# Minibinder substitutions against a Paramecium DUF1349 protein

This site on a DUF1349 domain-containing protein from Paramecium asks a binder to satisfy the backbone hydrogen bonds of an exposed strand while accommodating the aromatic, amide and charged side chains around it.

Target: MDQSNLVWQWLNEPKEWKNENERITIMTEPKTDYWSKTHYGFIRYDAPTYVTKVKGDFVFTCKVKSESKVLYDQAGIILFEDKENWIKASCEHHDENYSTLGSVVTNLGYSDWGYQRVSSQIKELYYRLKRKGQDFNIEFSYDGKEFHEIRVCHFHKETQETSVGIYACSPQESSFQAEFSELKLEFIQQ

Starting binder: MTLDEAKDRGREIAREAGLPADIIIRAIVIFKNIYTNEVDFYFYYPGEDEPVYEKSEIVYYTEEDL

This is the structural model for those sequences.
């Protein structure tokens, strides 16, 4: 069994990505998404995803910079256990007027989406995902210092070790570039 | 480096620095590139919000680790 070694690995490795100056840049693949059943009926978990395996409680943060222009284009953070159990959070493009800043929690194969409308002129946000047992707190920040809550949720599939990191996708026939930096995992030991 | 290894390393650093056994250890793993993480350790006396000691270390991975 692999122990968590904090090395980063691809899920759904995109055709084009780069790592430069402590940044990971993903060129999204067309027709990719994370969704499971709710409302729309389809299942997708084929988005480019870059994660590390973590055991126990943690806090993950990163900065996401992108200029999405097509409906549903998104880049953000993800917790991924399996196709039926995952959490994503992003600022998802809608049109020039607004984007949807929010999260999807997928428990046991059914997605639950919550969001708020924000300006589509926001090109850069920080995200923070905190784990305490099976409870997760998802937050965002404009400056990496003051964080605001997006969601508190319970993850029903019991697990000790799971994958956390970044993702980006284009659910329609499009592609855009997302840049991720300041990827940090925090642990507190007594 | 695994989480268990990071915990062990933090305790080792505390011992080498002469810190008490009840020191609070905060570890931050920072992505540097696909082969490298930085681990920043902060050490706090219980109940205090400023660290009394800090140390950073670089962890390297090989192709086999990926």
């Amino acid at each position: 069994m692999d122990q968590s070694n904090l090395v980063w690995q691809w899920l759904n490795e995109p055709k084009e990505w780069k790592n430069e100056n402590e940044r990971i840049t993903i060129m999204t693949e067309p027709k990719t998404d994370y969704w499971s059943k709710t409302h729309y009926g389809f299942i997708r978990y084929d988005a480019p995803t870059y994660v590390t395996k973590v055991k126990g409680d943690f806090v993950f943060t990163c900065k996401v910079k992108s200029e999405s222009k097509v409906l549903y284009d998104q880049a953000g953070i993800i917790l991924f256990e399996d196709k039926e159990n995952w959490i994503k959070a992003s600022c998802e493009h809608h049109d020039e007027n607004y984007s949807t800043l929010g999260s999807v929690v997928t428990n046991l194969g059914y997605s639950d989406w919550g969001y708020q409308r924000v300006s589509s002129q926001i090109k850069e946000l920080y995200y923070r995902l905190k784990r305490k047992g099976q409870d997760f707190n998802i937050e965002f920040s404009y400056d990496g210092k003051e964080f605001h809550e997006i969601r508190v949720c319970h993850f029903h599939k019991e697990t000790q070790e799971t994958s956390v990191g970044i993702y980006a996708c284009s659910p329609q026939e499009s592609s855009f570039q997302a840049e991720f930096s300041e990827l940090k995992l925090e642990f507190i030991q007594q | 480096m695994t989480l268990d290894e990071a915990k062990d390393r933090g305790r080792e650093i505390a011992r080498e620095a002469g810190l008490p056994a009840d020191i609070i250890i905060r570890a931050i793993v920072i992505f540097k590139n696909i082969y490298t993480n930085e681990v920043d350790f902060y050490f706090y006396y219980p109940g205090e919000d400023e660290p009394v000691y800090e140390k950073s270390e670089i962890v390297y991975y090989t192709e086999e680790d990926l």

The 66-residue binder pairs its first strand with target residues 183 to 189 and lays its first helix alongside. All structures here are computer models, and effects on binding are predicted from them rather than measured.

1. K7->Q + I58->L. In the helix, K7 rests against target Q189 and hydrogen-bonds to it through its backbone; I58, in the third strand, has no steady target contact. The mutant is expected to be a weaker binder than the start. Neither new residue engages the target, and packing on target K55, Q189 and K184 is lost elsewhere. Either substitution could be responsible.

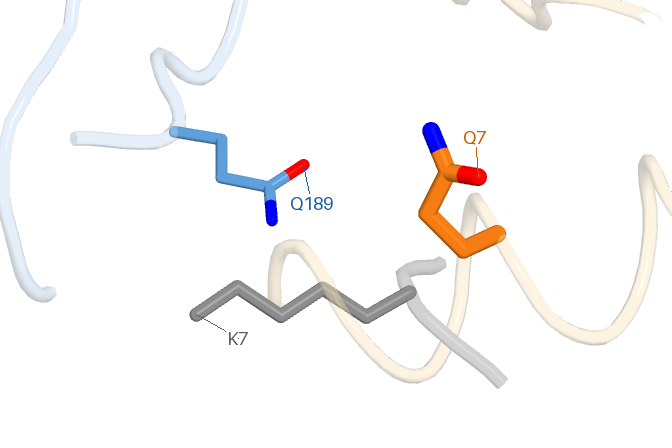
K7->Q beside target Q189, with the old side chain gray, the new one orange and the target blue. Here and below, any dashes link polar atoms that lie close in one sampled model; the description keeps to bonds found in a majority of the models.

2. M1->Y + I34->N. Terminal M1 grazes target S4, N5 and L6, while loop residue I34 lies against target W17 and N19. A much weaker binder than the start is expected. Y1 gains backbone hydrogen bonds to target N5 and L6, and N34 bonds to target N19 and Y50. These bonds may not repay the lost packing, but the contacts give no clear explanation.

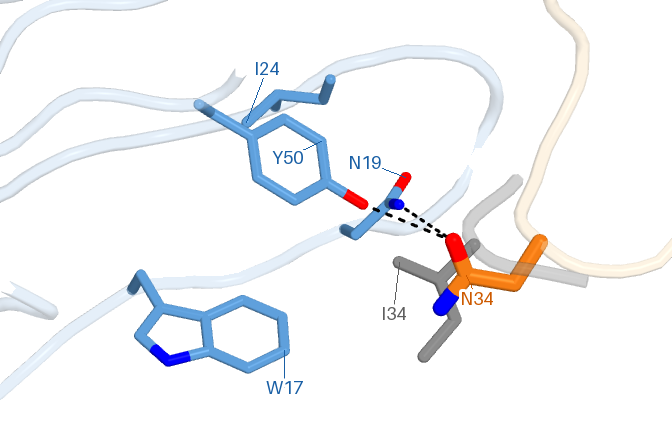
I34->N among target W17, N19, I24 and Y50.

3. K7->Y + I25->T. Both old residues touch target Q189, with first-strand I25 also pairing with its backbone. This mutant is expected to bind more weakly than the start. Y7 adds contact with target F187, while T25 keeps the pairing but no longer packs against target Q189. The smaller, more polar threonine may cover this end of the strand less well.

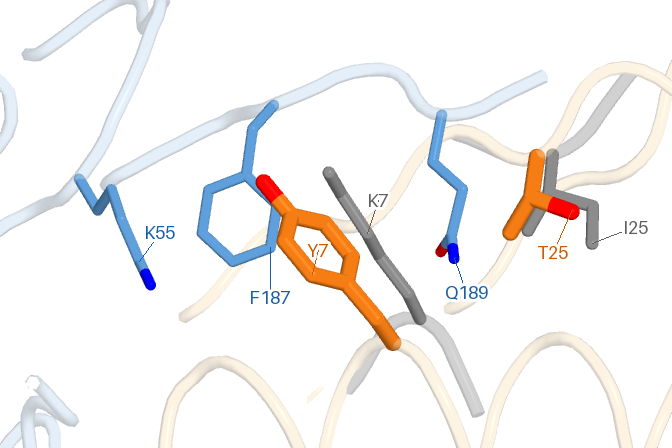
K7->Y + I25->T with target K55, F187 and Q189.

4. I25->Y + R26->Q. I25 pairs with target Q189; its neighbour R26 lies across target E186 and I188, forming a salt bridge with the glutamate. The expected result is a much weaker binder than the start. Y25 keeps its partner, Q26 replaces the salt bridge with a hydrogen bond, and binder K7 loses its bond to target Q189. The bulky tyrosine may disturb the helix, though its effect is not isolated.

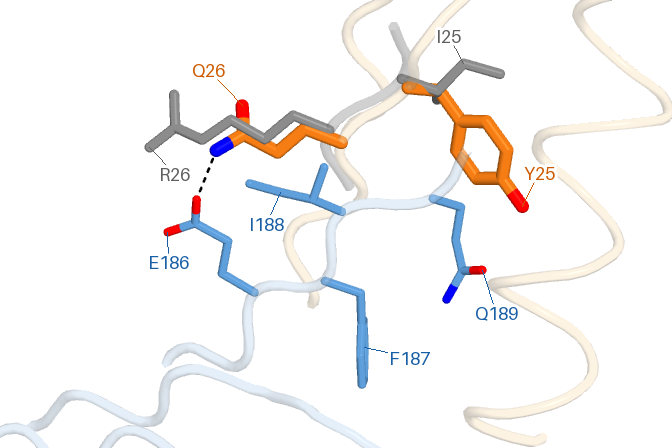
I25->Y + R26->Q along target E186, F187, I188 and Q189.

5. K7->F + N37->D. K7 contacts target Q189, and second-strand N37 hydrogen-bonds to the backbone of target L6. Relative to the start, binding is expected to be much weaker. F7 leaves target Q189 for F187, and D37 only brushes target V7. Aspartate lacks asparagine's side-chain donor, which plausibly explains its lost bond.

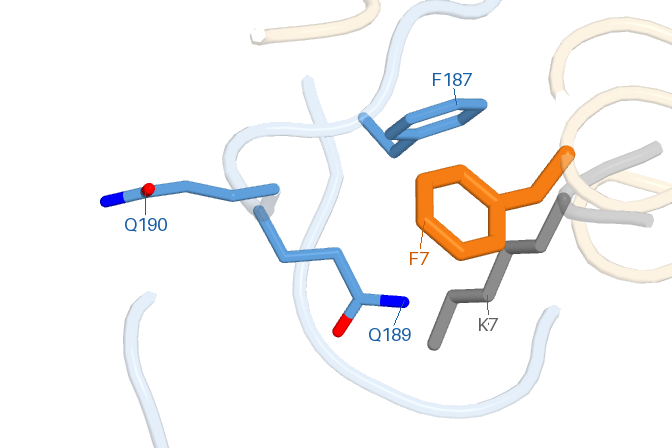
K7->F near target F187, Q189 and Q190.

6. M1->L + F31->V. M1 only skims the target's N-terminal loop, whereas first-strand F31 sits among target W8, N19, E22, I24, Y50 and L183. The mutant is expected to be a much weaker binder than the start. It cannot be placed reliably on the target, so its contacts are unknown. Valine is probably too small to fill the ring's pocket.

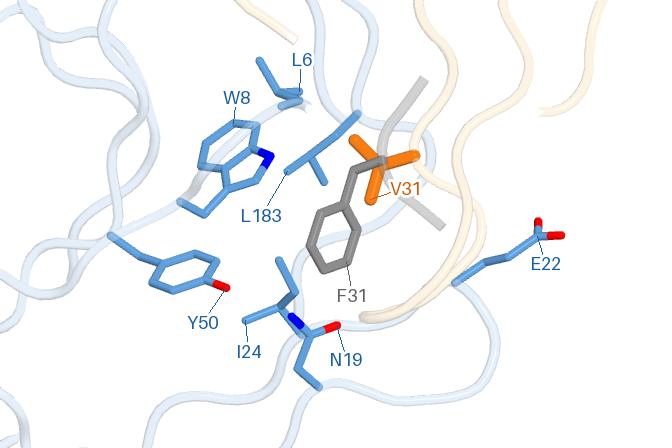
F31->V with target L6, W8, N19, E22, I24, Y50 and L183.

7. K7->Q + I34->Q. K7 meets target Q189, and I34 rests on target W17 and N19. This pair is expected to make a much stronger binder and becomes the best design so far. Q7 retains both contacts with target Q189, while Q34 only grazes target N19 and Y50, so the contacts do not explain the gain. K7->Q also appears in mutant 1, which hints that Q34 matters, but neither substitution is tested alone.

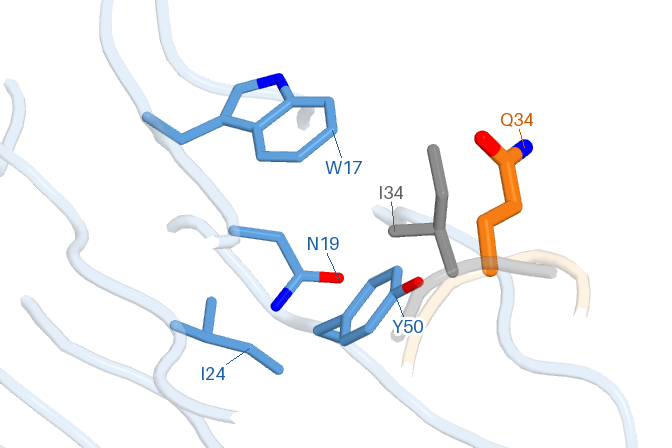
I34->Q among target W17, N19, I24 and Y50.

8. A6->L + R26->Q. Helix residue A6 has no steady target contact; R26 touches target I188 and forms the salt bridge with target E186. A stronger binder than mutant 7 is expected, and both substitutions are carried forward. Binder L6 reaches target F187, and Q26 hydrogen-bonds to target E186 while keeping the packing. Added nonpolar cover over the phenylalanine is a plausible reason.

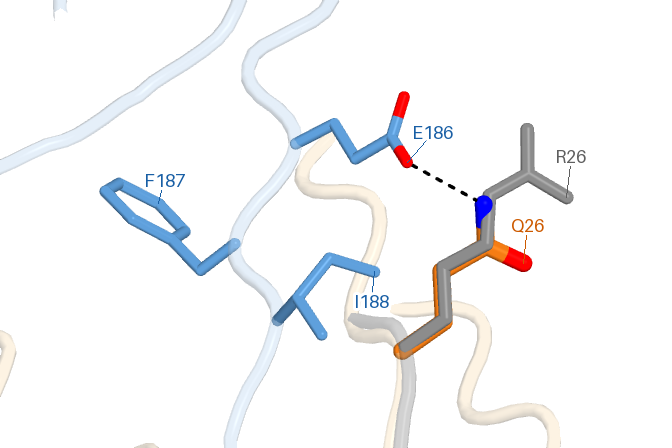
R26->Q beside target E186, F187 and I188.

9. L3->Y + N33->V. Helix residue L3 lies against target K55 and F187, its backbone bonded to target Q3; N33, ending the first strand, skims target N19. Against the best design so far, mutant 8, this is expected to be a much weaker binder. Y3 contacts target F187, I188 and Q189, while binder M1 and T2 lose their hydrogen bonds to the target's N-terminal loop. The larger ring may displace the start of the helix.

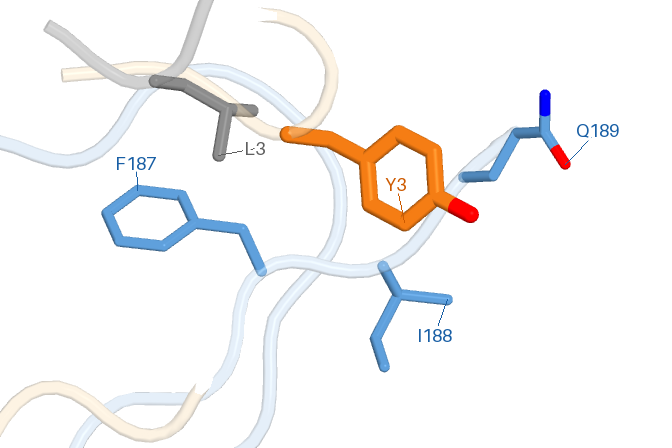
L3->Y near target F187, I188 and Q189, with the old binder laid onto the new pose.

10. T2->Y + V29->W. T2, just before the helix, bonds to target Q3 and touches target S4; first-strand V29 pairs with target L185 and touches target F187. Binding is expected to be much weaker than for mutant 8. Y2 keeps only packing on target Q3, and W29 stays paired but leans on target L6 and L185. Binder M1 and D4 also lose hydrogen bonds, suggesting that added bulk unsettles the N-terminal contacts.

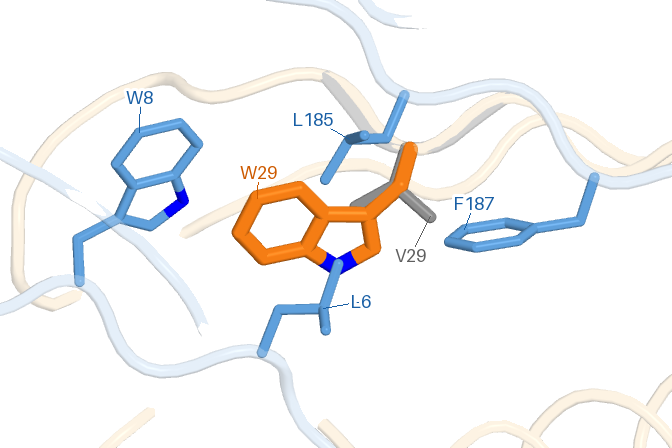
V29->W among target L6, W8, L185 and F187.

11. Q26->R + A27->M. Q26 contacts target E186 and I188, and adjacent A27 pairs with the backbone of target F187. The mutant is expected to bind about as well as mutant 8, which remains the best design so far. R26 restores the salt bridge and M27 keeps the pairing, but binder L6 leaves target F187 and binder Q7 loses its bond to target Q189. Gains and losses may cancel.

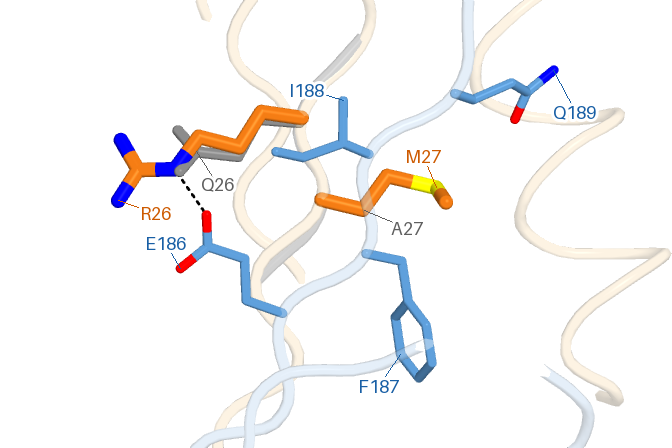
Q26->R + A27->M along target E186, F187, I188 and Q189.

12. A27->F + V29->Q. These strand residues pair with target F187 and L185, respectively, and V29 also touches the former. The expectation is a much weaker binder than mutant 8. Both pairings survive, F27 meets target F187, and Q29 bonds to the backbone of target L6. However, binder L6, Q7 and I24 each lose a contact. The ring may crowd out the helix, and glutamine may suit valine's nonpolar surroundings poorly.

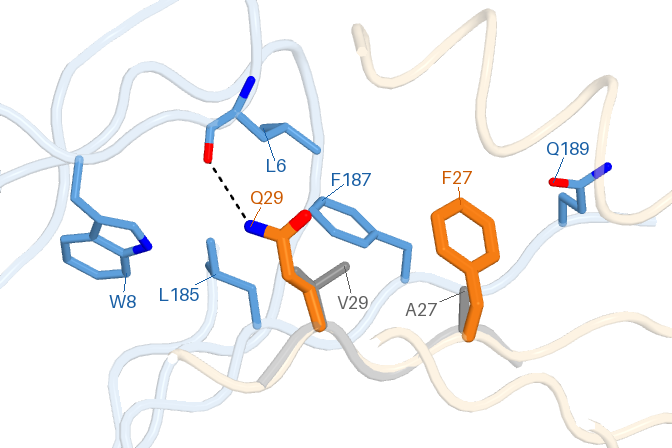
A27->F + V29->Q with target L6, W8, L185, F187 and Q189.

13. L6->A + Q7->K. In the binder's helix, L6 covers target F187 and Q7 engages target Q189. Restoring both starting residues is expected to give a much weaker binder than mutant 8. A6 scarcely reaches target F187, while K7 moves onto it and bonds to the backbone of target K55. Binder D4 nears the like-charged target E161, and binder M1 and T2 lose hydrogen bonds, consistent with an unfavorable shift of the helix.

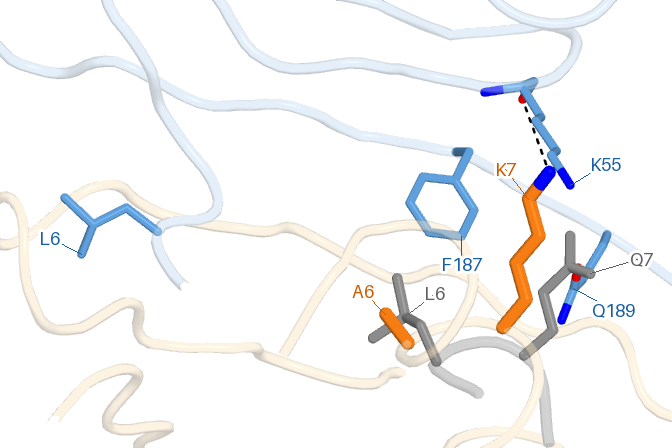
L6->A + Q7->K with target L6, K55, F187 and Q189.

14. A27->E + L66->V. A27 pairs with target F187, and C-terminal L66 rests on target V7. Compared with mutant 8, a much weaker binder is expected. No dependable bound arrangement emerges. Placing a charge beside the target's phenylalanine may be costly, though the shorter terminal side chain could contribute.

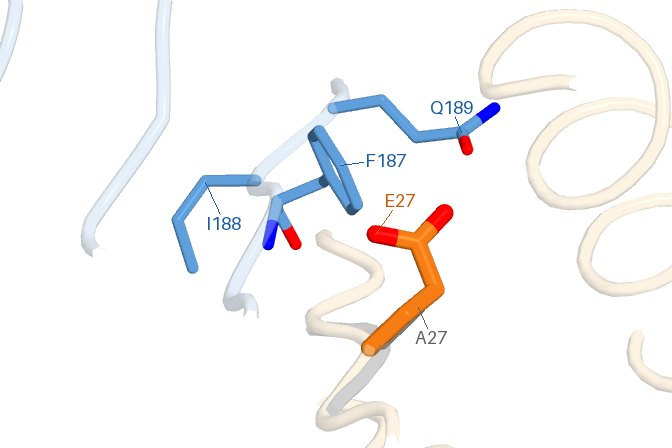
A27->E near target F187, I188 and Q189, with the mutant laid onto the earlier design's pose.

15. L3->A + F31->M. L3 contacts target Q3, K55 and F187, while F31 fills the pocket of target W8, N19, I24, Y50 and L183. This mutant is expected to bind much more weakly than mutant 8. A3 keeps only target F187 and M31 misses target Y50, although binder K32 gains a backbone bond to target E22. Poorer packing at either position could account for the decline.

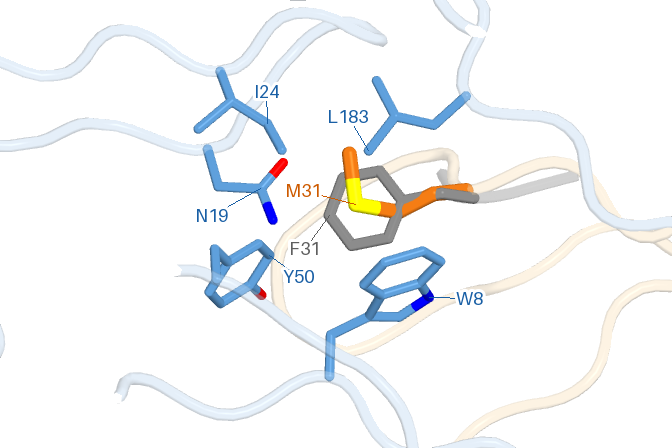
F31->M among target W8, N19, I24, Y50 and L183.

The best design overall is mutant 8, carrying A6->L + K7->Q + R26->Q + I34->Q. It is expected to be a much stronger binder than the start, and its interface is modelled with confidence.

Final binder: MTLDELQDRGREIAREAGLPADIIIQAIVIFKNQYTNEVDFYFYYPGEDEPVYEKSEIVYYTEEDL

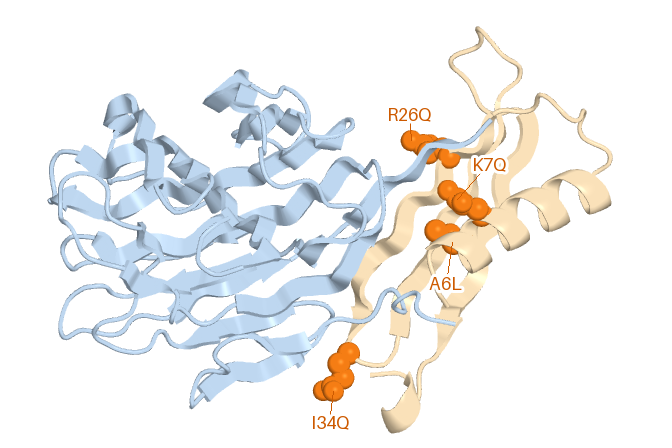
The final complex, with the target pale blue, the binder pale orange and the changed side chains as orange spheres.

The predictions favor a binder that pairs with target Q189, F187, L185 and L183 through the backbone of positions 25, 27, 29 and 31. Because substitutions come in pairs, individual side-chain preferences are inferences. Along this strand, the favored residues are isoleucine at 25, a small alanine at 27 (methionine is tolerated alongside R26), a compact nonpolar valine at 29 and a pocket-filling phenylalanine at 31. Position 26 can meet target E186 with glutamine, so a salt bridge appears optional.

Elsewhere, the predictions favor leucines at 3 and 6 over target F187, glutamines at 7 and 34, and a hydrogen-bond donor at 37. They disfavor mutants with aromatic bulk at 2, 3, 7, 25, 27 or 29, an acid at 27 or 37, or no ring at 31. A new contact often comes with losses elsewhere, so each substitution needs judging across the whole interface.